Designing a nanobody against a plant glutathione S-transferase

The target is glutathione S-transferase from Dioscorea zingiberensis: MGEKGVKLFGTWASPFSLRVELALKLKGVEYEFMDEDLQNKSQELLHYNPITKKIPVLVHNGKPLAESTVIVEYVDEAWPNGYRIMPQDPFEKAQARFWAHFIEDKCLKAVFPVYTSTGEELNKAVKEAQETLKALEKALEGKKFFGGETIGYLDIVAGWMPYLIRMTEELAGVTVVDAGTLPLLNAWFDDFLDVDVVKSSLPPKDKLYAFNRARREKLQSGQKAH

The starting nanobody, numbered sequentially rather than by an antibody scheme: EVQLVESGGGLVQPGGSLRLSCAASGSIFGYGYVAWYRQAPGKGRELVAGITFTGSTDYADSVKGRFTISRDNAKNTLYLQMNSLRPEDTAVYYCAFSPRGRTRGGGPDYWGQGTLVTVSS

Backbone model:
């Protein structure tokens, strides 16, 4: 333990940084959070992740690792005792990776247009998001959490949904997830947000709302939001 | 959403003691960085003491050996025991919470309303 410890480069508003924060907290691993300004990235961040220049970056004993889902798996293996994040069975582990990829590649892309669209485009985006999210409910069948009785890898990967989808619904004046159309995710949203480590890790609601209202306005005006 | 309520401030003579308490809504202290800050008249807020979710503590040099931070997770309460108080400890003391833990850059996300401590003859 005479090593440099654990640093996490991220931002307060990033759901991807949050994935790593949850993993470290569940493991009881002390870390220092390096809060980045993505408009003025630090030389440390650029040094540790020169390839993509993105957050999050975990630095453990001076060695950097990028990509939030990769980092979460590393955290689970590097601190193997105590709370288990990944399933132990090889097939269940592979299935967890499949659904994590589906969340990254399909769910994020389907939900983003709900965040940015208006009018008829918004109505279409809502229906497409609901269809994509309906497929995800298969991973939740018969479970309180994707991880079973407690939150696990897929809950962490999907963890942006309960608060950012609800935020999007409020901003855009629509419903994406409800008990009628997506009953399993609807229940999971409440259950996930009620978990102590999750509650204690979310940014202040008013600050996040103001941040996302401004970002949405920029995206709708054709300017890239941050 | 998170609410922090300080208590225990007051007037005390130099050399005296006070114990500050901070109660939080919900069971949130166990996973973040909780701290006491103070603000003397005409100055900015400064860290007095903090404690991480793993139990590691930080103290300002000016209070080491005199102040002790602690918490009671069952009561979701943060404490600051202040001994050997000096006139320069006079300040409004704030309870603060940082969900992301010990952070370089930026301050805490949540603040209480503060409690006044006056150390005077």
């Amino acid at each position: 333990m005479g090593e440099k410890g654990v640093k996490l480069f991220g931002t307060w508003a990033s759901p991807f940084s949050l994935r790593v924060e949850l993993a470290l907290k569940l493991k009881g691993v002390e870390y220092e959070f390096m809060d980045e300004d993505l408009q003025n990235k630090s030389q440390e961040l650029l040094h540790y992740n020169p390839i993509t220049k993105k957050i999050p970056v975990l630095v453990h004993n001076g060695k950097p690792l990028a990509e939030s889902t990769v980092i979460v798996e590393y955290v689970d293996e590097a601190w193997p005792n105590g709370y288990r994040i990944m399933p132990q069975d090889p097939f269940e582990k592979a299935q967890a990776r499949f659904w994590a990829h589906f969340i990254e590649d399909k769910c994020l892309k389907a939900v983003f247009p709900v965040y940015t669209s208006t009018g008829e485009e918004l109505n279409k985006a809502v229906k497409e998001a609901q269809e994509t999210l309906k497929a995800l409910e298969k991973a939740l069948e018969g479970k309180k959490f994707f991880g079973g009785e407690t939150i696990g890898y897929l809950d962490i990967v999907a963890g942006w949904m309960p608060y950012l989808i609800r935020m999007t619904e409020e901003l855009a004046g629509v419903t994406v997830v409800d008990a009628g159309t997506l009953p399993l995710l609807n229940a999971w949203f409440d259950d996930f947000l009620d978990v102590d480590v999750v509650k204690s890790s979310l940014p202040p609601k008013d600050k996040l709302y103001a941040f996302n209202r401004a970002r949405r306005e920029k995206l709708q005006s054709g300017q890239k939001a941050h | 959403e998170v609410q922090l309520v300080e208590s225990g401030g007051g007037l005390v003579q130099p050399g005296g003691s006070l114990r500050l308490s901070c109660a939080a809504s919900g069971s949130i202290f166990g996973y973040g960085y909780v701290a006491w800050y103070r603000q003397a008249p005409g100055k900015g807020r400064e860290l007095v003491a903090g404690i991480t979710f793993t139990g590691s503590t930080d103290y300002a040099d000016s209070v080491k050996g005199r102040f002790t931070i602690s918490r009671d997770n069952a009561k979701n309460t943060l404490y600051l025991q202040m001994n050997s108080l000096r006139p320069e400890d006079t300040a409004v003391y704030y309870c603060a919470f940082s969900p992301r833990g010990r952070t370089r850059g930026g301050g805490p996300d949540y603040w209480g309303q503060g409690t006044l401590v006056t150390v005077s003859s």

All structures and binding outcomes here are computed predictions, and none has been tested experimentally.

The first round makes R100V in the nanobody's CDR3, where Arg100 lies against target Trp12, Glu21 and Phe33 and hydrogen-bonds through backbone to target Tyr31. Predicted affinity decreases sharply. Valine still touches Glu21 and Phe33 but loses Trp12 and the hydrogen bond, probably because it lacks arginine's reach.

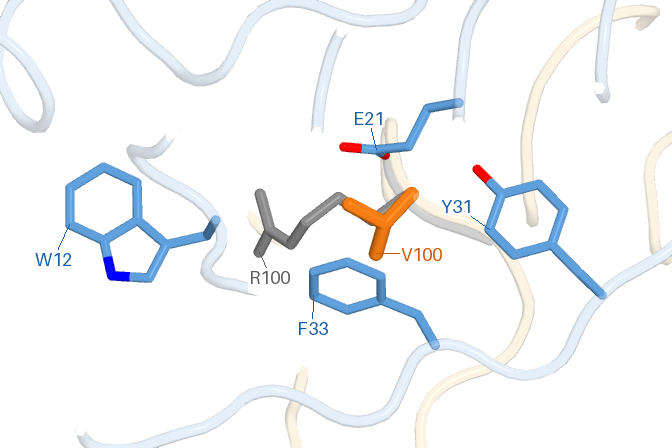
R100V beside target Trp12, Glu21, Tyr31 and Phe33, with the old side chain gray, the new one orange and target residues blue. Each close-up shows one of several predicted models, with close polar atoms joined by dashes; the text counts only contacts that most of the models share.

Round two combines I28L in CDR1, T52H and F53V in CDR2, and R100L. Ile28 grazes target Ser200, Thr52 hydrogen-bonds to target Glu30, and Phe53 rests on target Lys25, Gly28 and Tyr31. The modelled interaction gets much weaker. No reliable bound arrangement emerges, so the changes cannot be judged separately.

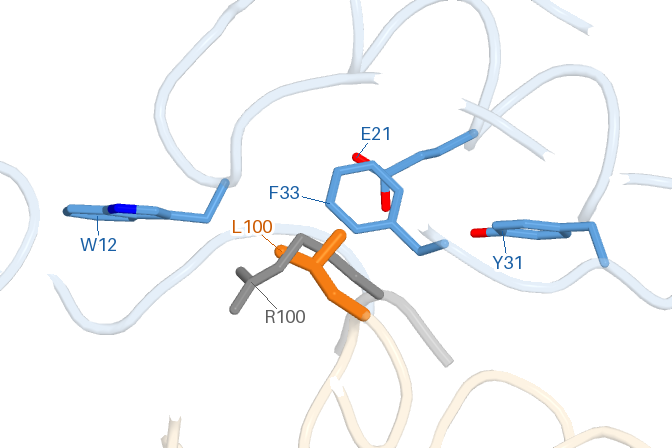
R100L with target Trp12, Glu21, Tyr31 and Phe33.

Next come I28N and G30I, at CDR1 positions with little or no target contact. This design is predicted to bind more weakly. Asn28 only brushes target Asp196 and Ser200, and Ile30 finds no stable partner, so the contacts leave the decline unexplained.

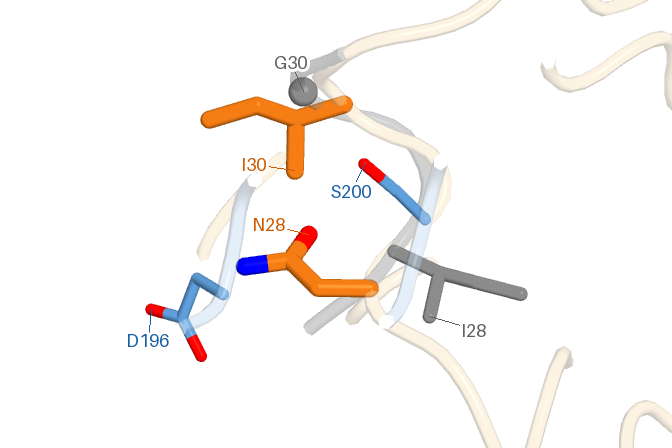
I28N and G30I with target Asp196 and Ser200.

Round four makes F29L, G30I, S56K and S98N. Of the old residues, only Ser56 in CDR2 reaches the target, skimming Glu30. Predicted affinity increases, and this design becomes the current lead. Lys56 settles against target Glu30, where a positive charge plausibly helps, while the other new residues make no lasting contact. Nanobody Thr103 now meets target Phe33, and nanobody Tyr110 hydrogen-bonds to the target's Leu202 backbone. No single change can be credited.

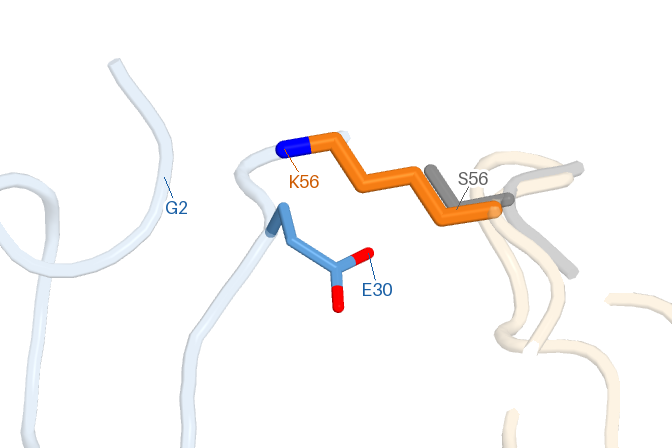
S56K with target Gly2 and Glu30.

Round five tries I28L, F53I, T54N and T103S. In the current lead, Phe53 covers target Lys25, Gly28, Val29 and Tyr31, Thr54 hydrogen-bonds to target Glu30, and Thr103 leans on target Phe33, while Ile28 remains peripheral. Binding is predicted to be far weaker. Asn54 and Ser103 keep their partners and Leu28 stays marginal, but Ile53 hardly reaches the surface. CDR3 also loses bonds, including the salt bridge from Arg102 to target Glu30. Removing the aromatic ring may unseat both loops, though that change is not isolated.

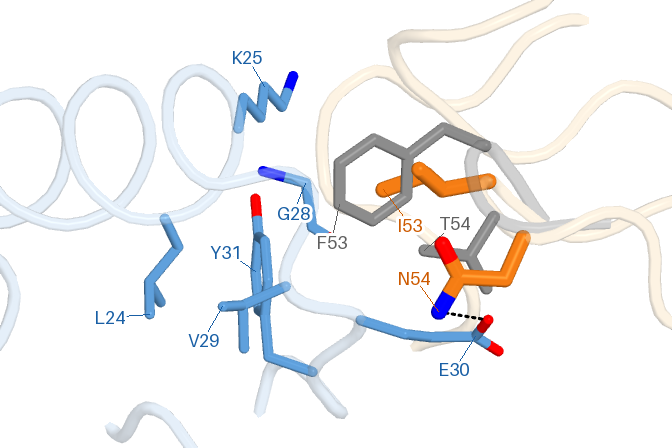
F53I and T54N with target Leu24, Lys25, Gly28, Val29, Glu30 and Tyr31.

Round six is Y31N alone. The nanobody's Tyr31, in CDR1, sits against Asp196, Val197 and Ser200 on a target helix and has a backbone hydrogen bond to target Lys25. Predicted affinity is essentially unchanged, and the current lead stays. Asparagine gives up Asp196 but preserves the other contacts, suggesting that the ring is dispensable here.

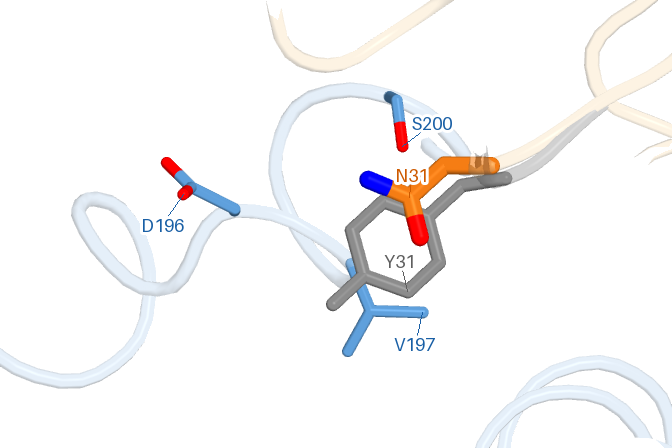
Y31N with target Asp196, Val197 and Ser200.

Round seven brings I28D, F97T, R100F and R104H. Alongside the Ile28 and Arg100 contacts already described, Phe97 touches target Ser200. Arg104 pairs backbone to backbone with Phe33 and Asp35 of a target strand and forms salt bridges with target Glu32 and Glu44, despite the nearby target Lys7. The modelled interaction weakens greatly, and no convincing complex forms. Stripping positive charge from a loop facing acidic residues is one plausible cause.

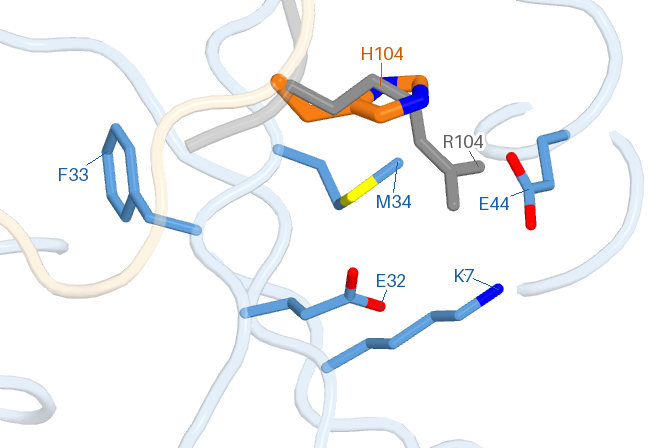
R104H with target Lys7, Glu32, Phe33, Met34 and Glu44.

In round eight, L29F, K56S and N98S restore starting residues, and R102I joins them. Leu29 and Asn98 have no stable contacts, whereas Lys56 and Arg102 both engage target Glu30, and Arg102 also pairs with the target's Phe33 backbone. The design is predicted to bind much more weakly. Ile102 keeps the backbone pairing but cannot form the salt bridge, and Ser56 only grazes Glu30. Leaving this glutamate without its positive partners probably contributes.

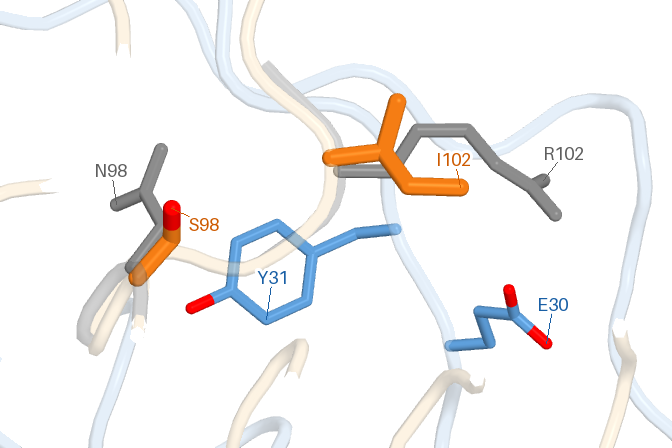
R102I and N98S with target Glu30 and Tyr31.

Round nine changes a CDR1 residue that makes no sustained target contact, with V34K. The modelled interaction gets stronger, so Lys34 is carried forward. It does not engage the target either. Nanobody Ile28 gains a backbone hydrogen bond to target Ser200, while nanobody Phe97 and Tyr110 lose their contacts with target Ser200 and Leu202, respectively. The benefit seems indirect, perhaps a shift in how the loops sit.

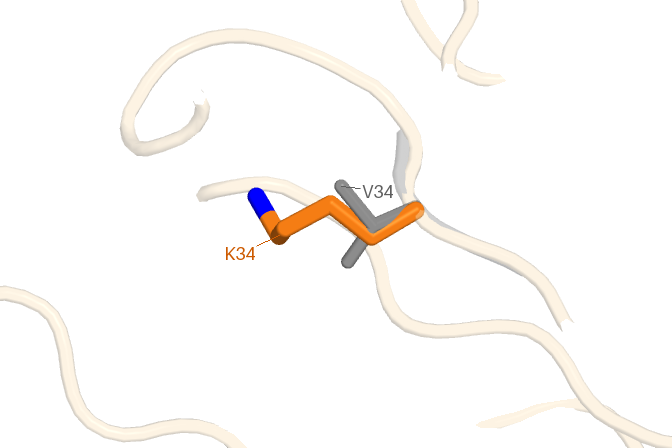
V34K, with no target residue close enough to be drawn.

Round ten pairs S27G with I28V. Ser27 skims target Lys199 and Ser200, while Ile28 now rests on Lys199 and bonds to Ser200. Predicted affinity increases, giving a new current lead. Gly27 has no stable contact, but Val28 keeps both interactions and adds target Asp196. The nanobody's framework Glu1 also meets target Pro204 and Lys205, hydrogen-bonding to the latter's backbone. Less bulk may let CDR1 nestle closer to the helix.

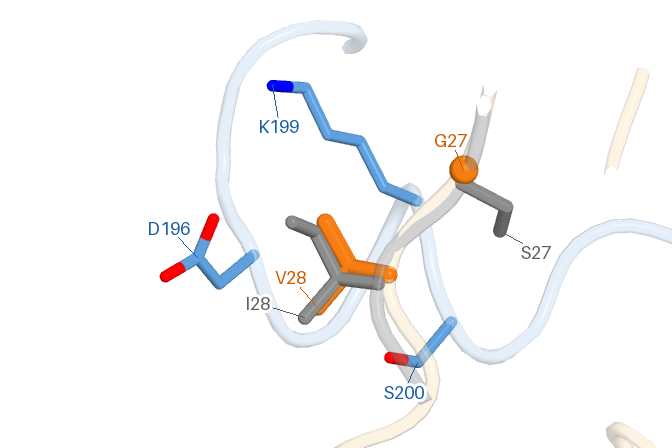
I28V and S27G with target Asp196, Lys199 and Ser200.

Round eleven tests R100L with D109A, both in CDR3. Arg100 contacts target Trp12, Tyr31 and Phe33, and Asp109 lies on target Pro204 and forms a salt bridge with target Lys207. The pair is predicted to bind more weakly. Leucine retains Trp12 and Phe33, and neighboring Gly101 takes over the hydrogen bond to target Tyr31, but Ala109 loses the salt bridge and scarcely reaches Pro204. That missing charge pair may matter, although Leu100 could share the cost.

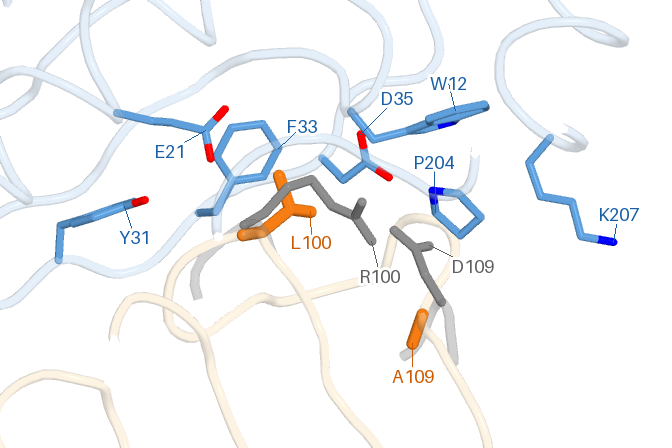
R100L and D109A with target Trp12, Glu21, Tyr31, Phe33, Asp35, Pro204 and Lys207.

Round twelve makes I30P, Y31F, F53W and F97Y. Nanobody Tyr31 now has backbone hydrogen bonds to target Lys25 and Ser200, Ile30 brushes target Asp196 and Ser200, Phe97 again touches Ser200, and Phe53 covers its usual patch. Predicted affinity decreases steeply. Tyr97 gains a bond to the target's Ser200 backbone, but Pro30 loses contact, and both Phe31 and Val28 are left without their hydrogen bonds. Trp53 trades target Lys25 and Tyr31 for Glu30. Proline may distort CDR1, and tryptophan may be too large for its site.

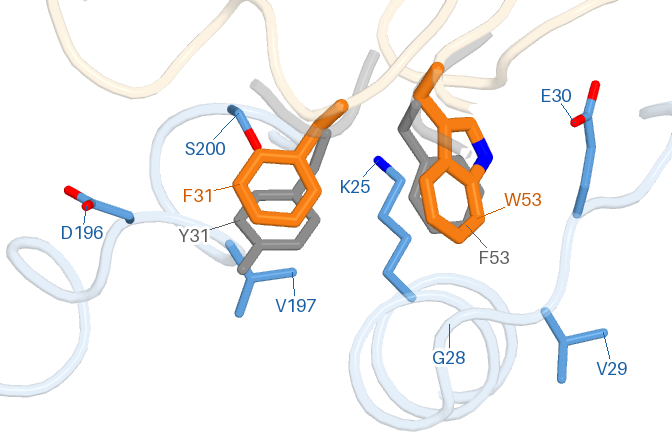
Y31F and F53W with target Lys25, Gly28, Val29, Glu30, Asp196, Val197 and Ser200.

Round thirteen introduces V28I, L29A, Y31F and G101L. Nanobody Val28 and Tyr31 hold the target helix around Ser200, Leu29 grazes that serine, and Gly101 lightly touches target Tyr31. The modelled interaction becomes far weaker, with no dependable placement of the nanobody. Leucine might crowd CDR3 where glycine fitted, but the CDR1 changes could equally be responsible.

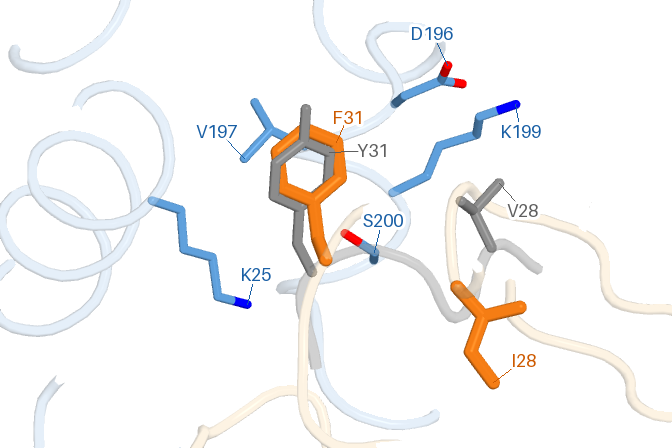
Y31F and V28I with target Lys25, Asp196, Val197, Lys199 and Ser200.

Round fourteen makes L29T, T52V, F97W and D109S. Leu29 and Phe97 border target Ser200, Thr52 bonds to target Glu30, and Asp109 pairs with target Lys207. Binding is predicted to be much weaker, and the complex cannot be modelled with confidence. Valine lacks threonine's hydroxyl and serine lacks aspartate's charge, so lost polar anchors are a reasonable suspicion.

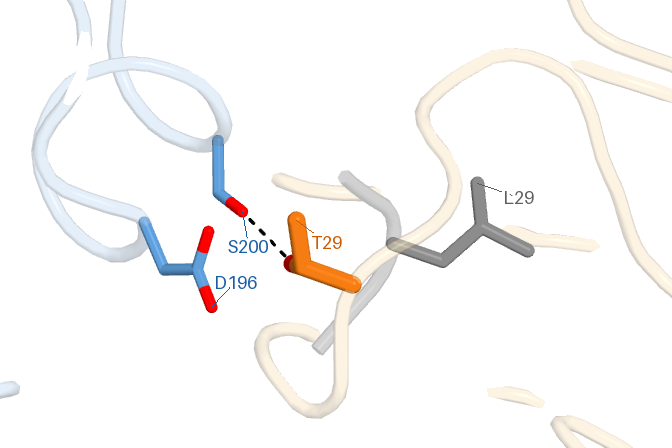
L29T with target Asp196 and Ser200.

The best design comes from round ten and carries S27G, I28V, F29L, G30I, V34K, S56K and S98N. Its interface is modelled with confidence, and it is predicted to bind far more tightly than the start: EVQLVESGGGLVQPGGSLRLSCAASGGVLIYGYKAWYRQAPGKGRELVAGITFTGKTDYADSVKGRFTISRDNAKNTLYLQMNSLRPEDTAVYYCAFNPRGRTRGGGPDYWGQGTLVTVSS

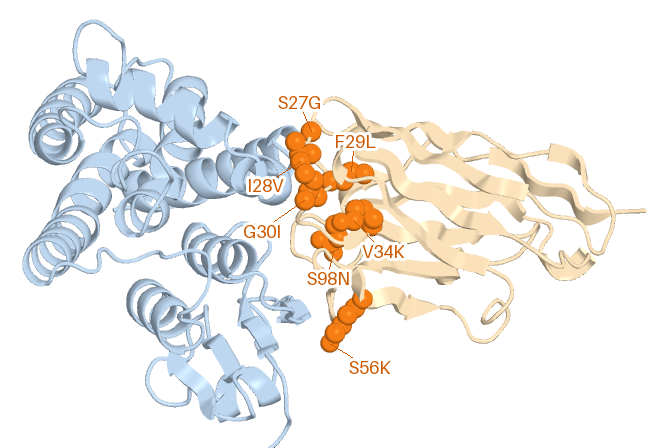
The final complex, with the target pale blue, the nanobody pale orange and side chains that differ from the start as orange spheres.

For this target, the predictions favor a positively charged CDR3 running along the Glu32 to Asp35 strand, with nanobody Arg100 reaching target Trp12 and Phe33, Arg102 pairing with target Glu30, and Arg104 facing target Glu44. They favor surrounding target Glu30 with the nanobody's Thr52 and Thr54 hydroxyls and Lys56, keeping Phe53 on the adjoining loop, and placing Asp109 opposite target Lys207. At the target helix around Ser200, they favor compact Gly27 and Val28, and tyrosine at nanobody position 31, where asparagine is also tolerated. Nanobody Lys34 appears to help indirectly. The models argue against shortening Arg100 to valine and, less directly because those changes came in groups, against resizing Phe53 or removing the nanobody's salt bridges and hydrogen bonds to the target.